Our target is the Streptomyces protein Sle1_019.

Its sequence, possibly a single domain, is: MKELVQFLRERLDDDERRARAATPGPWRQSGIGDYGWTVSFSRPGSGVEAEDSDQGRADADFIAAHDPTRALDEIDAKRRMVNRITYHADLMGWDEVHGDLLRSLASVYSEHPDYQKVWRS

Our starting minibinder is: MSDDDDEFRELLELMAEIIKMFIKDVMEMLRELEKENDDSEETKKKIKELKEHLKFLKSDLEEVERELQ

Co-folded model of the target and the binder:
């Protein structure tokens, strides 16, 4: 369990660093621009454009919904879960349900080179 | 209005369910320890730790449920 918890904390730290390096939120889909559906970032003149199509609108909506402010909120929630699971398990005794919860949280990182195959459920 | 926070809301809902499960586990252990009538200082200390943890879990659940609303 120590290695799995350490892996999770390191992955969340990496995700946080990436979110904090990006242009801060909010990001917004701001309609059709010169080349397609626009996503405006919080800094003036900053953003991206998706294809001028129904698919491009869907992509722009998705990008805007996953801005760094939302990412940081999700990272915080996952850290709170890891901390609560580990504290509870240390107090009550570790059992399979605690490991299952942590492995489920780690599964989104299964492509990371430090991910261990034994954590797969 | 918006589905933009679906993933965050799902994480908070999961956290609430985990906390509810942990509350149940702590309450069951307290019930078992109190049934044993063991007056040792070790058992009294464990009961105190479990009661403090239960208080934290209930407060944490209230906070998470507030975030969901």
């Amino acid at each position: 369990m120590k290695e799995l918890v350490q892996f999770l904390r390191e992955r969340l730290d990496d995700d946080e660093r990436r979110a904090r390096a990006a242009t801060p939120g909010p990001w917004r889909q701001s309609g059709i621009g010169d080349y397609g559906w626009t996503v405006s970032f919080s800094r003036p003149g900053s953003g991206v454009e998706a294809e001028d199509s129904d698919q491009g609108r869907a992509d722009a909506d998705f990008i805007a919904a996953h801005d760094p402010t939302r990412a940081l909120d999700e990272i915080d929630a996952k850290r709170r879960m890891v901390n609560r699971i580990t504290y509870h398990a240390d107090l009550m005794g570790w059992d399979e349900v605690h490991g299952d919860l942590l492995r489920s949280l780690a599964s989104v990182y299964s492509e990371h080179p430090d991910y261990q195959k034994v954590w797969r459920s | 209005m918006s589905d933009d926070d679906d993933e965050f809301r799902e994480l908070l809902e999961l956290m609430a369910e985990i906390i509810k499960m942990f509350i149940k586990d702590v309450m069951e252990m307290l019930r078992e320890l109190e049934k044993e009538n063991d007056d040792s200082e070790e058992t009294k200390k464990k009961i105190k730790e479990l009661k403090e943890h239960l208080k934290f879990l209930k407060s944490d659940l209230e906070e998470v449920e507030r975030e969901l609303q």

Every structure here is predicted, and every verdict on binding is computed from those structures rather than measured.

We begin with p.Leu14Gln, and predicted affinity stays about level. Leu14, in the binder's first helix, rests against the target's Met81, which glutamine only grazes. That hydrophobic contact seems to contribute little. The starting design remains the template, the best design so far, on which we build the next step.

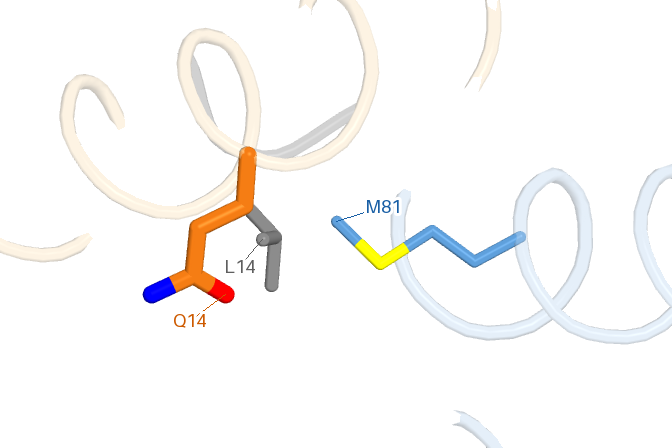
Here is p.Leu14Gln beside target Met81, with the old side chain gray, the new one orange and the target blue. Dashes in these pictures mark polar contacts in a single prediction; some don't hold up in repeat predictions, and the text doesn't count them.

With p.Phe8Leu, predicted affinity rises. Both side chains reach from the first helix to lie against the target's Asp73 and Glu74, so the contacts alone don't explain the gain. Perhaps leucine fits beside these acidic residues more comfortably than a bulky ring. This becomes the template.

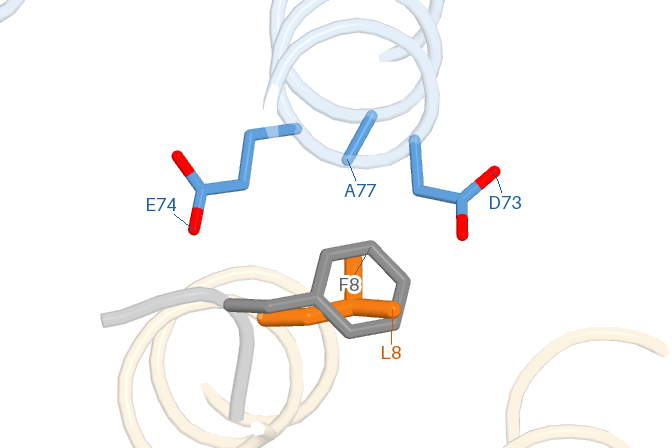
The replacement p.Phe8Leu is shown with target Asp73, Glu74 and Ala77.

Next comes p.Asp3Glu + p.Val26Phe, and predicted binding is far weaker. The binder can no longer be placed reliably. In the template, loop residue Asp3 has no lasting partner, while Val26, in the first helix, meets the target's Met92. Crowding by phenylalanine is plausible, but we cannot separate the two replacements.

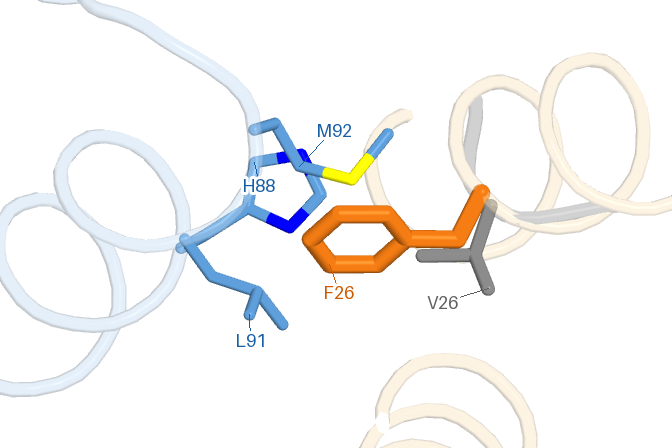
Laid onto the template's pose, p.Val26Phe appears near target His88, Leu91 and Met92.

The pair p.Asp4Asn + p.Ile18Val leaves predicted binding much the same. Both lie in the first helix. Asn4 preserves a backbone hydrogen bond with the target's Arg70 and adds contact with its Ala65, while Val18, though smaller than isoleucine, still reaches target Leu101. Binder Leu11 loses touch with target Met81. We keep the template.

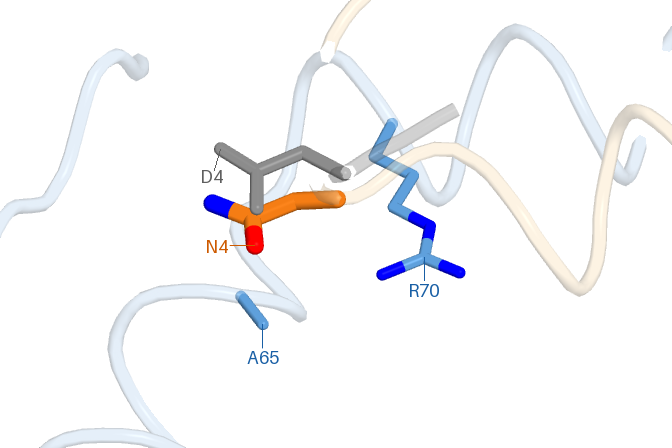
We see p.Asp4Asn alongside target Ala65 and Arg70.

Now take p.Glu7Asp + p.Leu57Phe: predicted affinity falls sharply. In the template's first helix, Glu7 hydrogen-bonds to target His66, close to the like charge of target Glu74. Leu57, in the second helix, just brushes target His88. The variant has no trustworthy pose, so we can't tell whether the shorter acid, the larger ring or both are responsible.

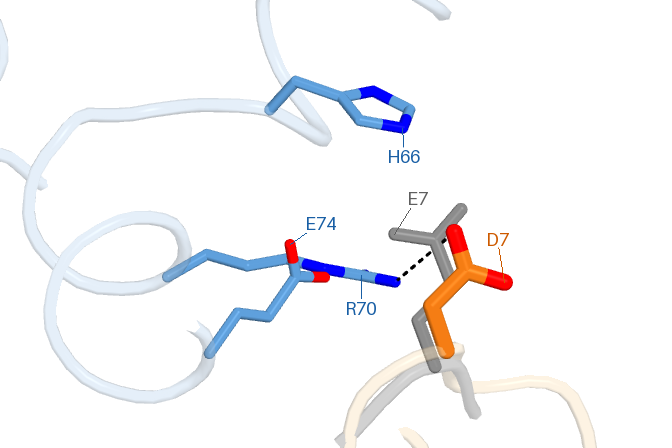
This view shows p.Glu7Asp with target His66, Arg70 and Glu74.

For p.Asp4Leu + p.Glu7Lys, predicted affinity hardly moves. Binder position 4 gives up its hydrogen bond with target Arg70. Lys7 keeps the bond to target His66 and settles against target Glu74, putting a positive charge where a negative one was. A gain may offset a loss, or neither may matter much. The template stands.

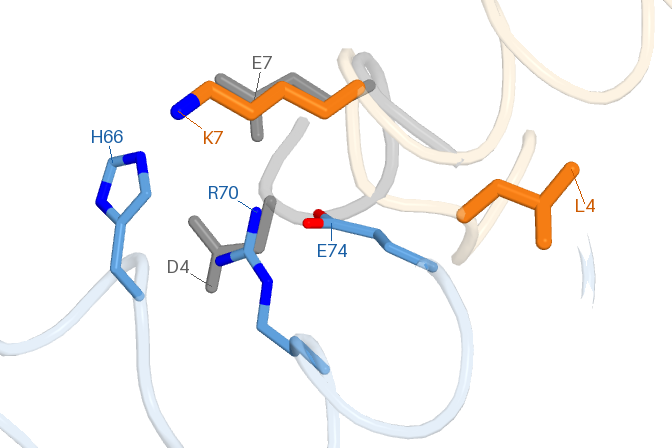
The pair p.Asp4Leu + p.Glu7Lys is drawn with target His66, Arg70 and Glu74.

The step p.Leu14Gly makes no real difference to predicted binding. Glycine has no side chain to offer the target's Met81, and that contact disappears. Together with the glutamine result, this suggests that the binder's Leu14 is dispensable, though it stays in the template.

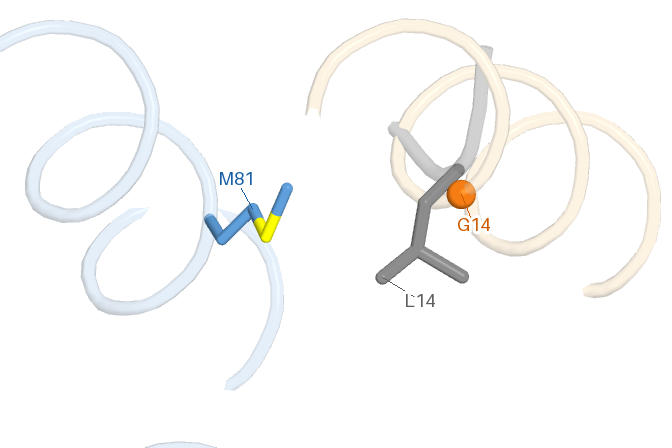
Here p.Leu14Gly is seen next to target Met81.

After p.Asp3Ser + p.Lys46Trp, predicted affinity is roughly unchanged. The binder's loop position 3 still has no steady partner. In its second helix, Lys46 hydrogen-bonds to the backbone of target Leu91, whereas tryptophan leans against that leucine. Trading a polar contact for a nonpolar one looks about even here, and neither replacement is kept.

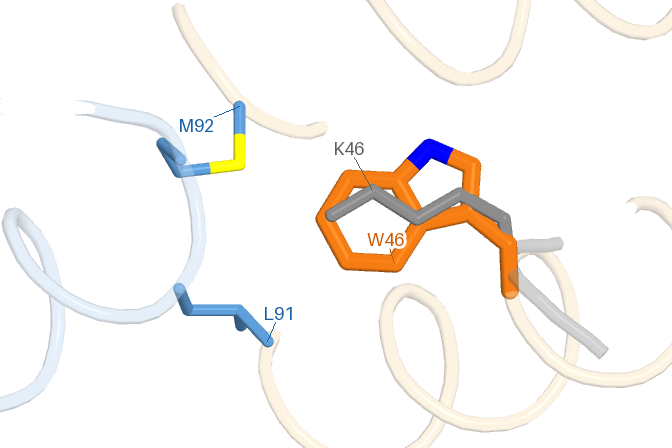
Target Leu91 and Met92 accompany p.Lys46Trp.

We move to p.Asp4Glu + p.Asp5Ser, and predicted binding holds steady. At the start of the binder's first helix, Glu4 loses the backbone hydrogen bond and merely skims target Arg70, as position 5 does before and after. That bond appears to matter little, and the template is unchanged.

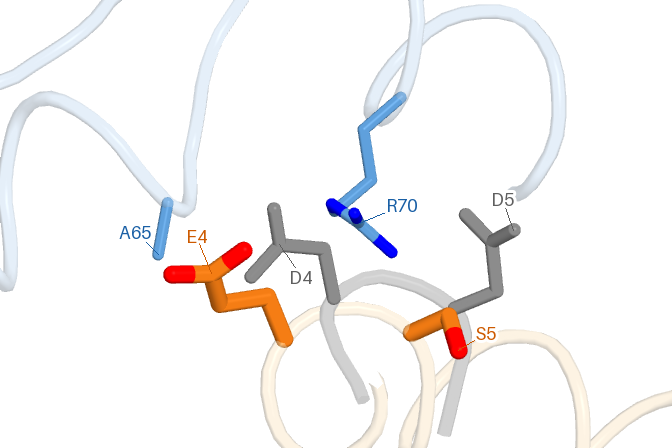
The replacements p.Asp4Glu + p.Asp5Ser appear with target Ala65 and Arg70.

With p.Met29Phe, predicted affinity is again similar. Far along the binder's first helix, methionine and phenylalanine both sit against target Met92. Either hydrophobic side chain seems to serve, so Met29 stays.

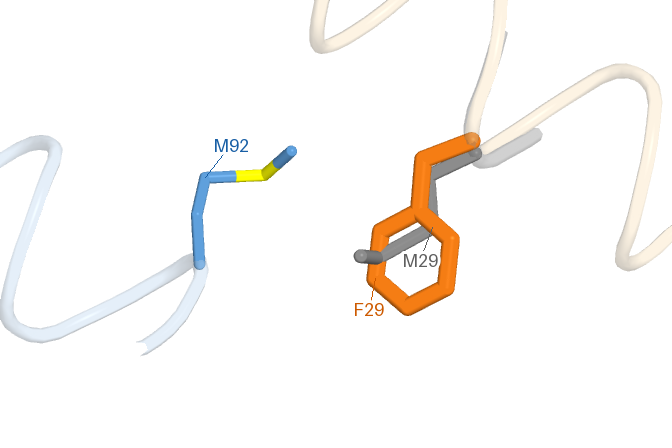
This close-up shows p.Met29Phe and target Met92.

Then comes p.Met15Leu + p.Lys46Phe, and predicted binding is stronger. In the first helix, Leu15 retains methionine's contacts with target Arg80 and Met81, though both it and binder Leu11 now miss target Ala77. Phe46 trades lysine's hydrogen bond for nonpolar contact with target Leu91. Elsewhere, binder Phe22 gains contact with target Arg84, and binder Asp25 forms a hydrogen bond to target His88. The helices may be seating better, but neither replacement can claim the credit alone. Both enter the template, joining Leu8.

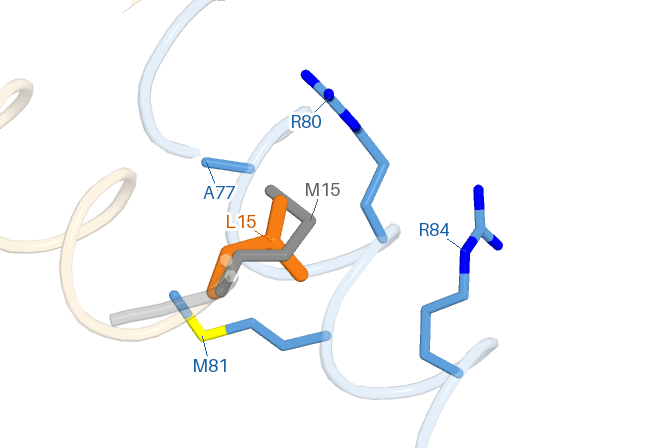
We see p.Met15Leu among target Ala77, Arg80, Met81 and Arg84.

Under p.Asp25Glu + p.Asp60Asn, predicted affinity is much lower, and no dependable pose emerges. The first replacement lengthens the first-helix side chain that bonds to target His88. The other removes the second-helix charge that forms a salt bridge with target Arg84. Both look conservative, yet polar contacts depend on reach and charge, and either could account for the loss.

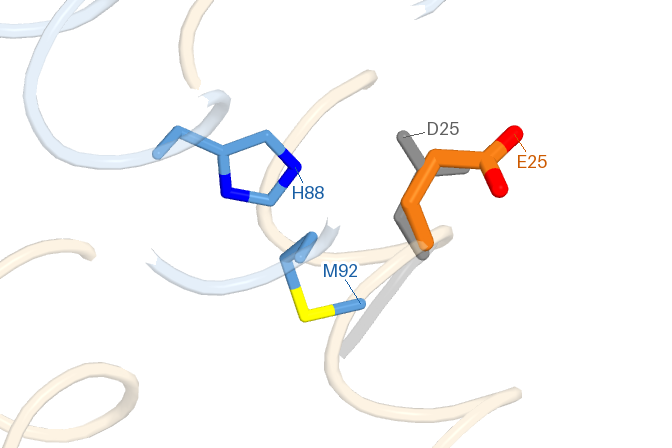
Overlaid on the template's pose, p.Asp25Glu is shown with target His88 and Met92.

The replacement p.Leu14Glu makes predicted binding far weaker. Glutamate still lies against target Met81, while the binder's distant Val26 loses contact with target Met92. Since glutamine and glycine are tolerated here, albeit on earlier templates, the negative charge is a likelier cause than the missing leucine. A carboxylate beside a nonpolar surface can be costly.

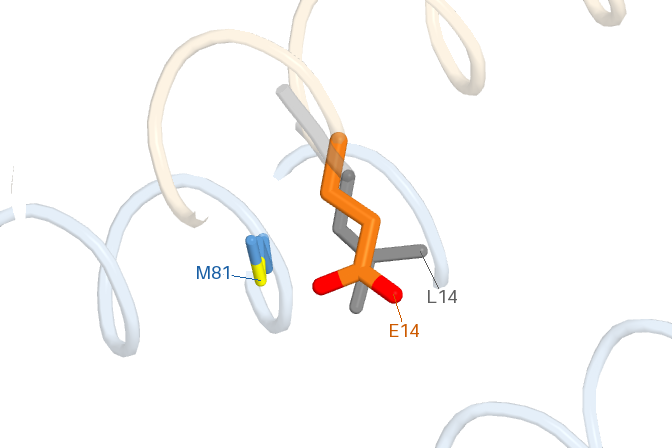
Here is p.Leu14Glu with target Met81.

With p.Leu11Phe + p.Asp25Leu, predicted affinity falls steeply, and the binder's placement becomes uncertain. In the template's first helix, Leu11 nestles among target Glu74, Lys78 and Met81, where a ring might not fit. Leucine at binder position 25 cannot make aspartate's hydrogen bond to target His88. Either change, or both, could be responsible.

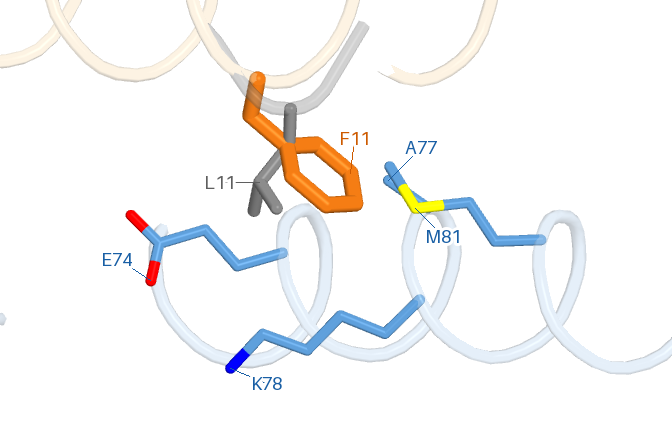
Set onto the template's pose, p.Leu11Phe appears with target Glu74, Ala77, Lys78 and Met81.

The step p.Ser2Asn + p.Asp5Ser leaves predicted affinity about where it is. Binder position 2, in a loop, makes no stable contact either way. In this template Asp5 forms a salt bridge with target Arg70, which serine scarcely reaches, so that bridge seems to add little. The template is retained.

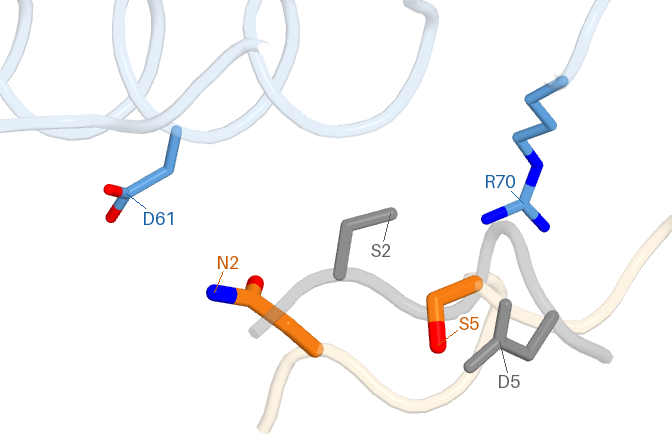
With the old binder laid onto the new pose, p.Ser2Asn + p.Asp5Ser is shown with target Asp61 and Arg70.

For p.Asp60Pro, predicted binding is much weaker, with no reliable placement on the target. Proline removes the charge that pairs with target Arg84, and its ring and missing backbone amide hydrogen may also distort the binder's second helix. We can't distinguish those effects, and Asp60 stays.

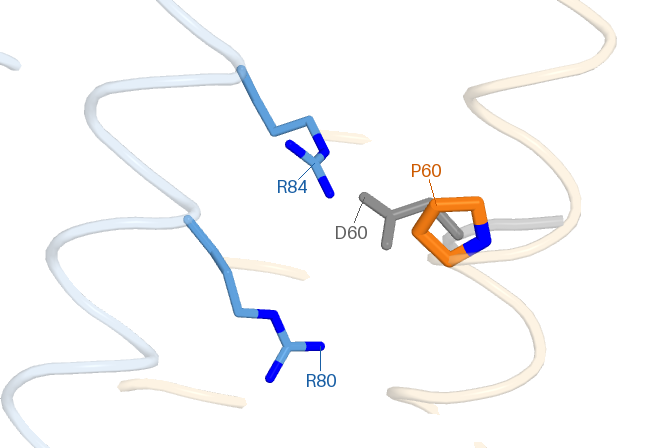
Placed on the template's pose, p.Asp60Pro is drawn with target Arg80 and Arg84.

The best design therefore carries p.Phe8Leu + p.Met15Leu + p.Lys46Phe. Its predicted affinity is far higher than the starting design's, and its interface is modelled with confidence.

Its sequence is: MSDDDDELRELLELLAEIIKMFIKDVMEMLRELEKENDDSEETKKFIKELKEHLKFLKSDLEEVERELQ

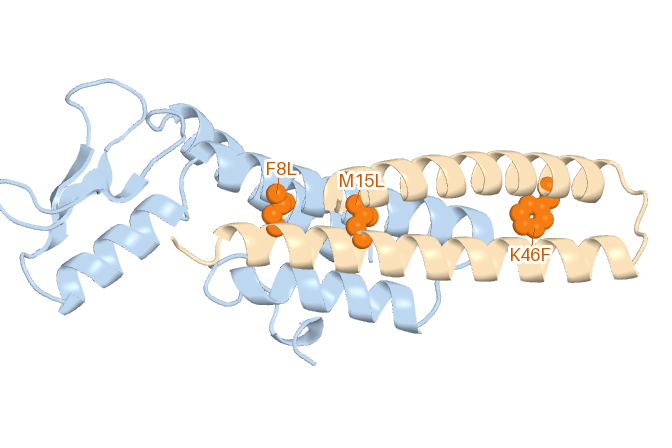
The whole complex shows the target in pale blue and the binder in pale orange, with p.Phe8Leu + p.Met15Leu + p.Lys46Phe as orange spheres.

So what does this target want? The predictions favor a hydrophobic stripe along the binder's first helix. Leucines at 8, 11 and 15 cover the target's helix from Asp73 to Met81. Binder Ile18, Met21 and Phe22 continue across target Ile85, His88, Val97 and Leu101, and binder Val26 and Met29 meet target Met92. From the second helix, Phe46, Leu50 and His53 gather around target Leu91, although Phe46 is tested only together with Leu15.

The favored design also has well-placed acids: binder Asp25 for target His88, Asp60 for target Arg84, and Glu67 for target Arg80. Binder positions 21, 22, 50, 53 and 67 are never varied, so their roles rest on modelled contacts alone.

The predictions tolerate the changes tried at binder positions 2, 4, 5, 18 and 29, and glutamine or glycine at 14. They disfavor glutamate at 14 and proline at 60. Less certainly, since these replacements come in pairs, they argue against phenylalanine at 11, 26 or 57, shortening Glu7, altering Asp25 and removing the charge of Asp60.